The surface covered by this nanobody is mostly β-sheet, together with the end of a neighbouring helix and the loop that follows it. It belongs to a heavy-metal-associated domain-containing protein from Candidatus Scalindua sp., and the sequence used may be just one domain of that protein. All structures and binding outcomes here are computed predictions, not measurements.

Target sequence: MLKQKNITVEITGMSCASCAQKIESAIGNAEGVSESIVNFATRKATVTGSVSAEEIHKIIEDLSYSVVKDEALAVSEESSSPS

Starting nanobody: QVQLVESGGGLVQPGGSLRLSCAASGISVSGNSVGWYRQAPGKQRELVARSRRNGNIKYADSVKGRFTISRDNDKSTVYLQMNSLKPEDTAVYYCNIIWFDPYYDYLENSWGQGTQVTVSS

Predicted starting complex, target first:
Amino acid sequence: MLKQKNITVEITGMSCASCAQKIESAIGNAEGVSESIVNFATRKATVTGSVSAEEIHKIIEDLSYSVVKDEALAVSEESSSPS
Amino acid sequence: QVQLVESGGGLVQPGGSLRLSCAASGISVSGNSVGWYRQAPGKQRELVARSRRNGNIKYADSVKGRFTISRDNDKSTVYLQMNSLKPEDTAVYYCNIIWFDPYYDYLENSWGQGTQVTVSS
């Protein structure tokens, strides 16, 4: 049973409103995204669709911005892993 | 308070046509993202068509060239024109509007209760 998820991520590195528009458009073009809004004032992206937070993180990072990631189980993600 | 009411479903023979309507109240259909989803028994709900805030329209591959999403801002209504219907189009069809709440800074999804479309000879 699939439902649309509403995902919010915090973005760092945005310096202007046009940065927010670039991120918003890139997220909106991704497979599984129904809609996206990037709010420059709050530095948050709000996304609804069937995508995962990890997919959204990759899109943002590919544009050379950073995201604040989930901290609940960050130990497994912050562990260094050899490539 | 946003309410969506779908209508126009029914029983139709293969090759036939139906037009679904979604009357929206409490929100404008202009400037918002509007879409149609469907769910067949035992299957996951899937996107059929979406007209996004930026004007982009996306269709599921299975319906491209046969279905057309449109909206009538004066009537606050979203439409789905379904042509060349096939048995695999049988499903409950749901209207969806996605709108931004700037006070809470997030996207809201509003859904109708659905209208049944059955394509059978």

Residues are numbered sequentially along each chain, not by an antibody scheme. At the start, the binder's CDR2 lies against the target strand from S34 to I37 and reaches the helix at E24 and G28. CDR3 spreads across the sheet, with I98, F100 and L107 covering target residues that include E35, I37, T46 and T48. Binder S33 in CDR1 touches target E35, and the framework residues Y37 and W111 meet target Q4. Each variant is built on and compared with the reference, meaning the best design so far.

R50F, in CDR2, is predicted to be deleterious. The arginine rests against target S34, and with phenylalanine in its place the model finds no reliable arrangement of the complex. A rigid, nonpolar ring may be a poor neighbour for this small, polar residue.

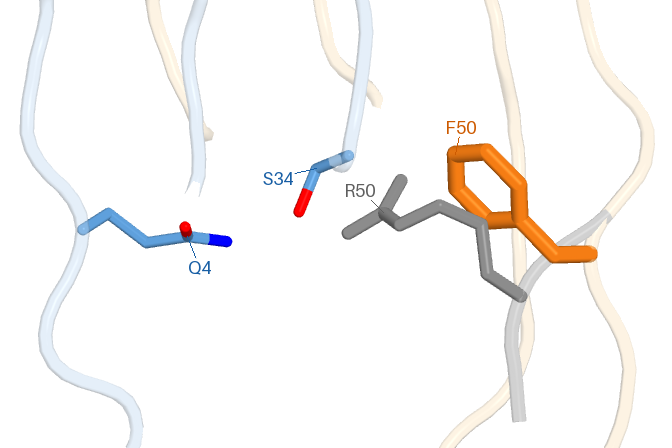
R50F beside target Q4 and S34, with the old side chain in gray, the new one in orange and target residues in blue. Dashes in these pictures mark polar contacts in a single prediction; a bond that most other predictions lack is treated as absent in the text.

With R52F, also in CDR2, the modelled interface deteriorates. R52 hydrogen-bonds to the target backbone at G28 and V33, whereas the variant has no well-defined binding mode. A phenyl ring cannot donate such bonds, which probably accounts for the loss.

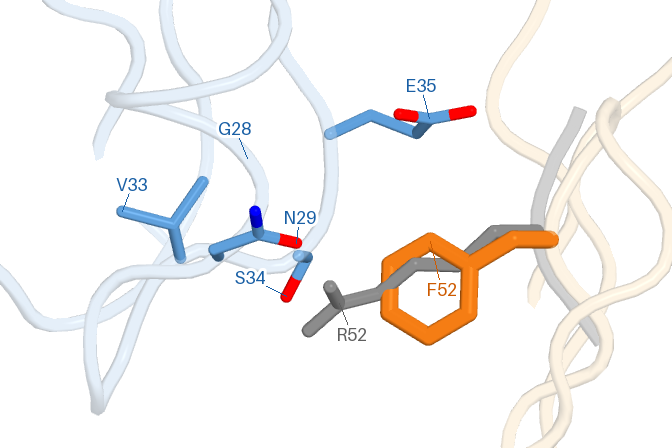
R52F overlaid on the earlier pose, with target G28, N29, V33, S34 and E35.

R53I, at the next CDR2 position, is expected to enhance affinity. The arginine's salt bridge to target E24 and its hydrogen bond to the backbone of S36 both go, but isoleucine keeps the main-chain hydrogen bond to E35 and the packing against E35 and I37. Elsewhere, binder S33 gains a hydrogen bond to target E35, and binder L107 loses touch with target I37. A compact, branched side chain may let the loop settle against the strand well enough to outweigh an exposed salt bridge. This variant becomes the reference.

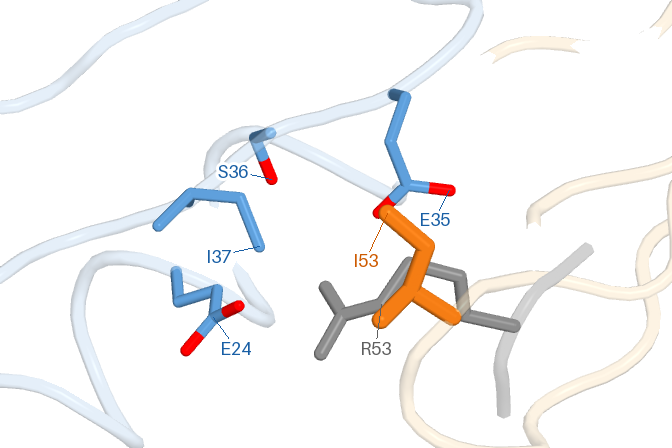
R53I with target E24, E35, S36 and I37.

R50Y, made on the new reference, has a strongly negative predicted effect. Where arginine lay against target S34, the tyrosine variant cannot be placed with confidence. A hydroxyl on the ring does not seem enough to make an aromatic residue acceptable here.

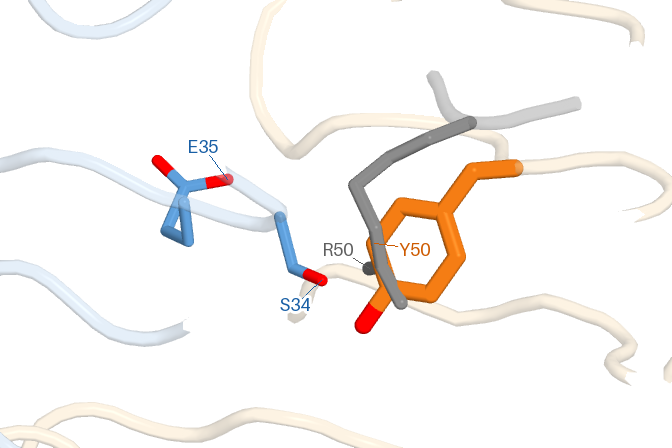
R50Y next to target S34 and E35.

S33Y and R50S together make the nanobody far less likely to bind, by the model. In the reference, binder S33 hydrogen-bonds to target E35 and binder R50 touches target S34; the variant yields no dependable complex. Tyrosine may crowd the glutamate, and serine may be too short to replace arginine, but the two effects cannot be separated.

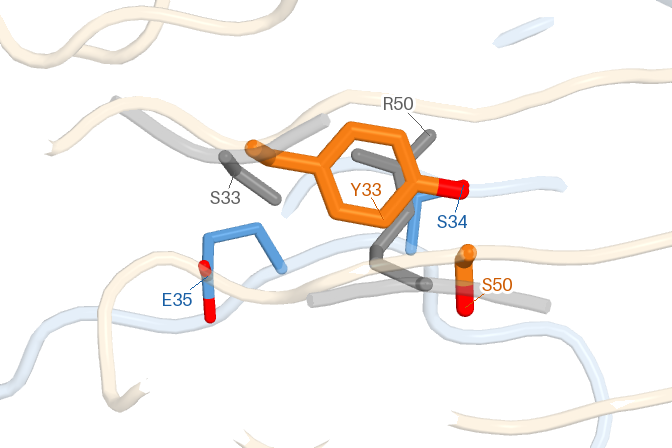
S33Y and R50S with target S34 and E35.

R50F, now in the presence of I53, is predicted to be strongly deleterious. Again, replacing the arginine that meets target S34 leaves the docking uncertain. The same direction of effect in two backgrounds suggests that the problem lies with position 50 itself.

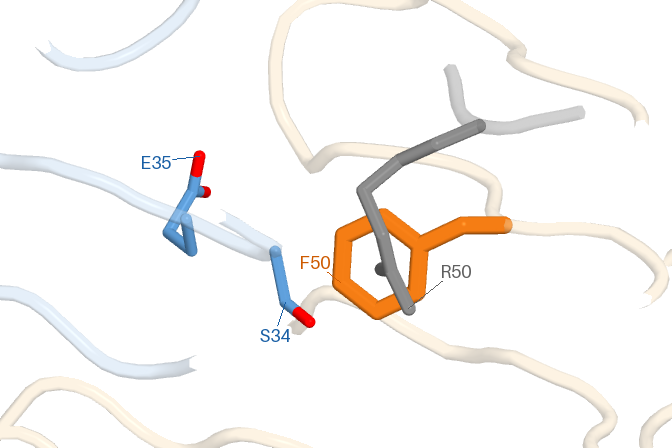
R50F near target S34 and E35.

When R50H is combined with R52I, the modelled interface deteriorates sharply. In the reference, R50 contacts target S34, while R52 bonds to the backbone of target G28 and lies against G28 and E35. No convincing placement emerges for the variant. Isoleucine has no side-chain donor for that bond, although the histidine could be just as much to blame.

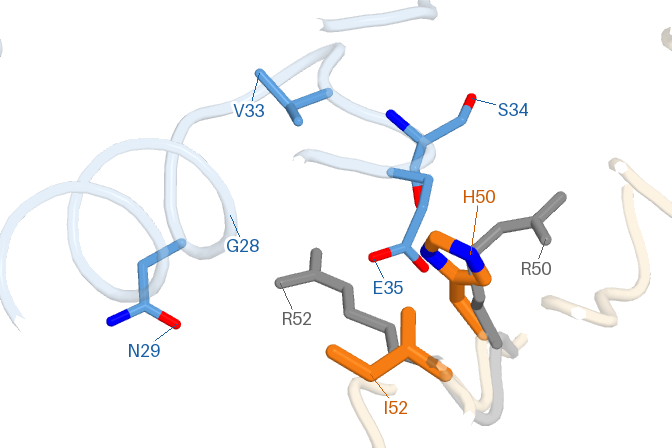
R50H and R52I overlaid on the earlier pose, with target G28, N29, V33, S34 and E35.

For R52Q, the predicted effect is positive. Glutamine keeps the hydrogen bond to the backbone of target G28 and the contact with E35, and adds a bond to the backbone of S34. More of CDR2 engages too: binder N56 bonds to target N29, and binder K58 to the backbone of G28 and V33. Position 52 no longer packs against G28, and binder I98 loses contact with target S34. The shorter, neutral amide plausibly preserves hydrogen bonding while letting the lysine approach. Q52 is carried forward with I53.

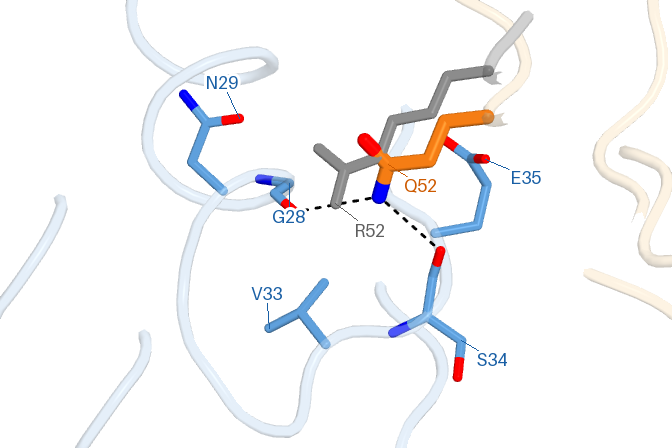
R52Q among target G28, N29, V33, S34 and E35.

Y106F, in CDR3, is predicted to be neutral. Either ring leans on target N6, so the tyrosine hydroxyl appears to contribute little. The reference keeps Y106.

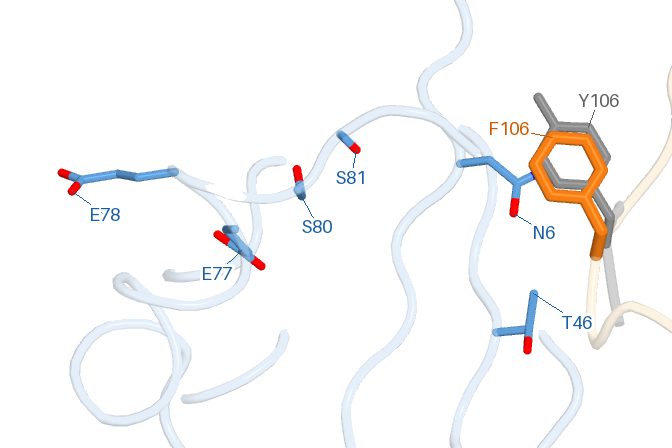
Y106F with target N6, T46, E77, E78, S80 and S81.

The CDR3 pair Y104N and L107E is expected to reduce affinity greatly. Y104 has no persistent contact with the target, but L107 sits against target E35, T46, V47 and T48 and makes a main-chain hydrogen bond to N6. The model cannot settle on a pose for the variant. L107E is the likelier cause, since it would put a carboxylate in a packed site beside the target's own E35, though it is not tested alone.

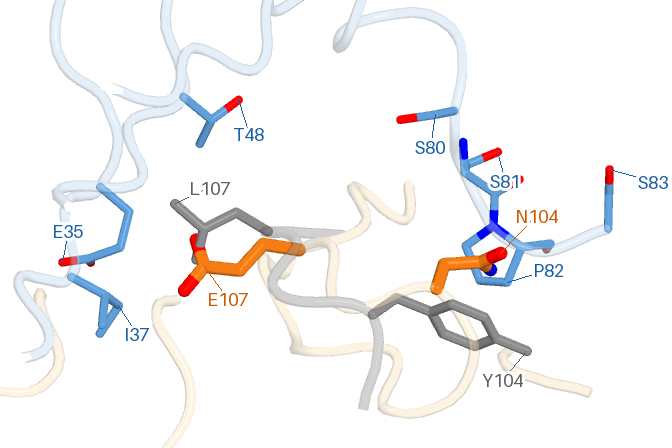
Y104N and L107E overlaid on the earlier pose, with target E35, I37, T48 and S80 to S83.

K58T, in CDR2, leaves the design much less likely to bind, by the model. The lysine hydrogen-bonds to the target backbone at G28, A30 and V33, where the helix runs into a loop, and without it the complex is poorly defined. An amino group on a long chain suits exposed carbonyls, and threonine is probably too short to reach them.

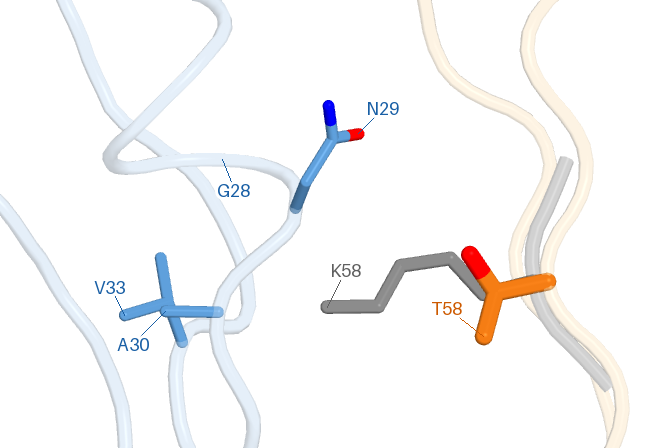
K58T overlaid on the earlier pose, with target G28, N29, A30 and V33.

K58L together with Y106T has a negative predicted effect. Leucine only grazes target G28 and N29, making none of the lysine's backbone bonds. At binder position 106, contact with target N6 gives way to a faint touch on T46. The lost lysine bonds would fit the K58T result, but the threonine may share the cost.

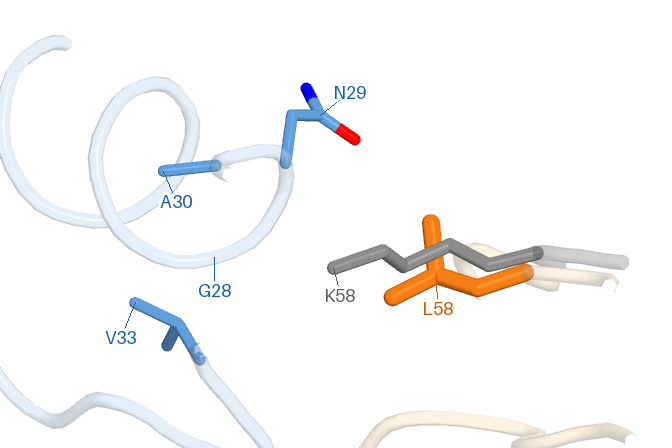
K58L beside target G28, N29, A30 and V33.

With S33A, in CDR1, the modelled interface deteriorates markedly. Alanine still touches target E35 but cannot make the serine's hydrogen bond to it. Because the change removes only a hydroxyl, it points to that bond as an important one, perhaps because the glutamate needs a polar partner when the binder covers it.

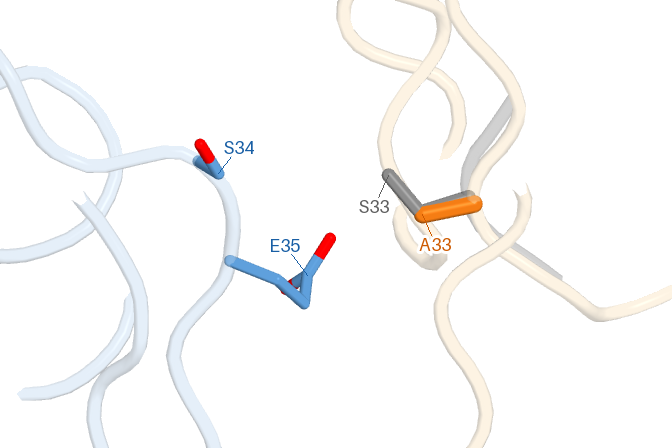
S33A with target S34 and E35.

I53R, which restores the starting residue, is predicted to be deleterious. Arginine regains the salt bridge to target E24, the bond to the S36 backbone and the contact with I37, while the main-chain bond that I53 makes to E35 is lost. Binder I98, L107 and N109 also pick up packing against target S34, I37 and Q4, respectively. These mostly added contacts do not explain the outcome, but both directions of the swap favor isoleucine.

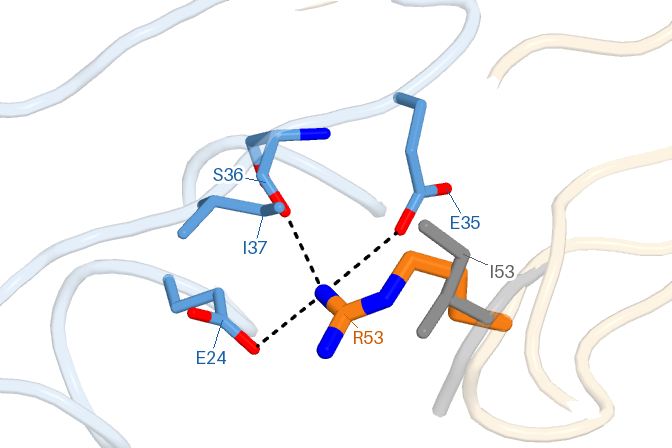
I53R with target E24, E35, S36 and I37.

D105H, in CDR3, is expected to reduce affinity. The aspartate, which bonded to target N39 and T42 in the starting design, only brushes K44 and T46 in the current reference. Histidine makes just a marginal contact with T46, and the binder's W111 comes away from target Q4. The imidazole seems to gain nothing that would offset this loss.

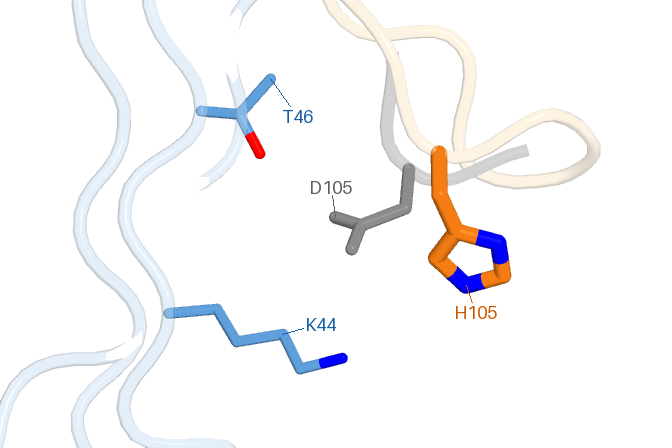
D105H near target K44 and T46.

Y106L leaves the modelled interface about as good as before. Leucine takes over the tyrosine's contact with target N6, although binder W111 loses its contact with target Q4. Position 106 apparently does not need a ring, and losing the W111 contact may not be the whole explanation for D105H. The change is not kept.

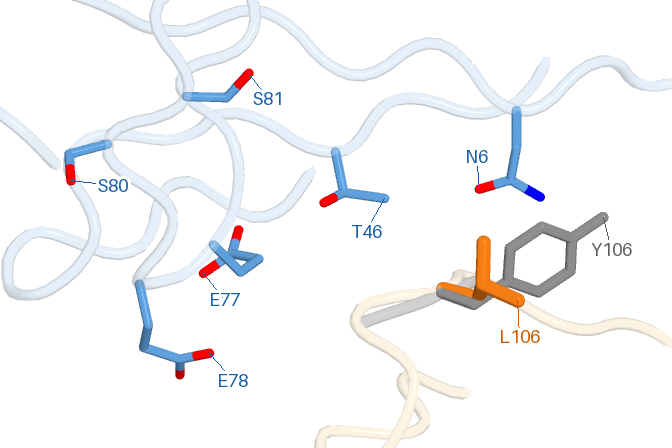
Y106L with target N6, T46, E77, E78, S80 and S81.

For F100I with D105I, both in CDR3, the predicted effect is strongly negative. F100 spans target I37 and T46, whereas I100 reaches only I37. I105 forms a main-chain hydrogen bond to target T46, which the aspartate hardly touched, and binder L107 gains contact with I37. Target N6, however, loses both its packing with binder Y106 and its bond to the L107 main chain. Thinner cover of the sheet and a shifted loop may both matter, and neither change is isolated.

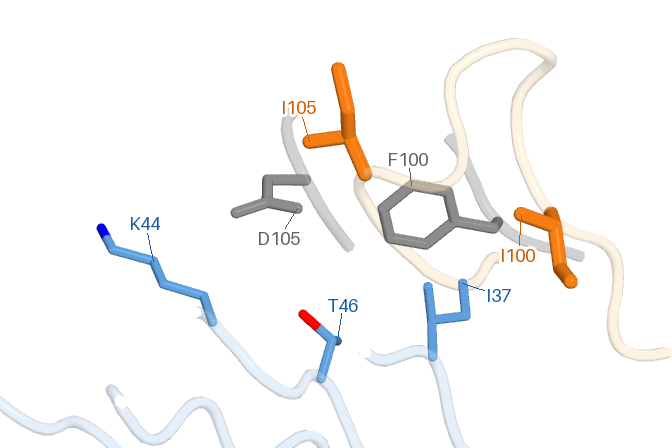
F100I and D105I with target I37, K44 and T46.

Q52E, in CDR2, is expected to reduce affinity substantially. The glutamine hydrogen-bonds to the target backbone at G28 and S34 and rests against E35, while the glutamate variant gives no trustworthy model of the complex. The two side chains are nearly the same size, so the cause is probably chemical: a carboxylate cannot donate hydrogen bonds to backbone carbonyls, and it would bring a negative charge close to target E35. The reference keeps Q52.

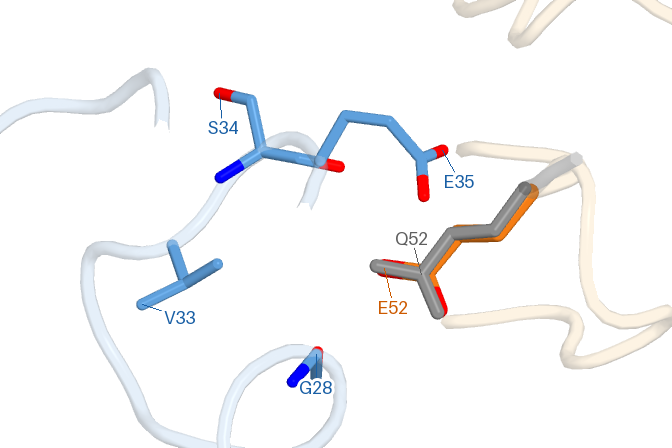
Q52E overlaid on the earlier pose, with target G28, V33, S34 and E35.

With D105F and Y106K, the modelled interface improves. Where aspartate made only glancing contact, phenylalanine lies across target T8, N39, K44, A45 and T46. K106 gives up the tyrosine's contact with target N6 and only skims T46. Binder L107 loses its main-chain bond to N6 but gains packing against target S36 and I37. The contacts suggest that a flat, nonpolar ring suits the threonine methyl groups and lysine methylenes of this patch, though the gain can be assigned only to the pair. Both changes enter the reference.

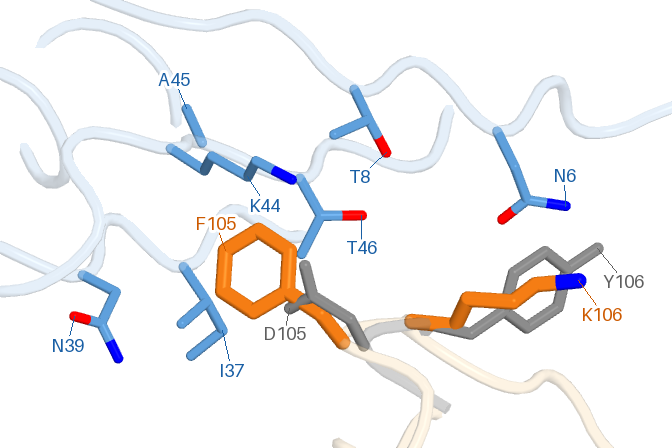
D105F and Y106K with target N6, T8, I37, N39, K44, A45 and T46.

That variant, carrying R52Q, R53I, D105F and Y106K, is the best design overall. By the model it is far more likely to bind than the starting nanobody, and its interface is predicted with moderate confidence.

Final nanobody: QVQLVESGGGLVQPGGSLRLSCAASGISVSGNSVGWYRQAPGKQRELVARSQINGNIKYADSVKGRFTISRDNDKSTVYLQMNSLKPEDTAVYYCNIIWFDPYYFKLENSWGQGTQVTVSS

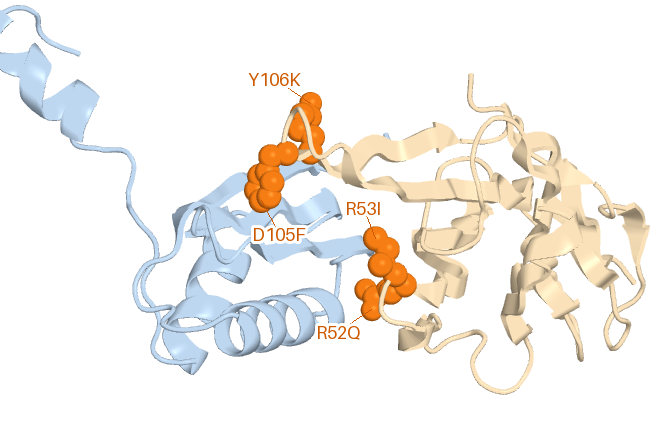
The whole final complex, with the target in pale blue, the binder in pale orange and the side chains that differ from the start as orange spheres.

Against this target, the predictions favor a binder that brings hydrogen-bond donors to the end of the helix and nonpolar side chains to the sheet. On the polar side, binder Q52 and K58 engage exposed target backbone between G28 and S34, supported by binder N56 at target N29. Glutamine is preferred to arginine at position 52, and its neutral amide does far better than the acid of the same size. Binder position 33 favors serine, with its small hydroxyl beside target E35. Position 53 favors isoleucine even at the price of a salt bridge, and position 50 does best as arginine, for reasons its modest contact does not reveal.

On the sheet, binder I98, F100, F105 and L107 carry the packing over target E35, I37, T46, T48 and their neighbours, while binder Y37 and N109 hydrogen-bond to target Q4. Position 106 is comparatively tolerant, accepting phenylalanine or leucine with little predicted effect. The predictions argue against aromatic residues at 50, nonpolar or acidic residues at 52, shortening K58 and removing the hydroxyl at 33. On the weaker evidence of paired changes, they also argue against a negative charge at 107 and a smaller side chain at 100.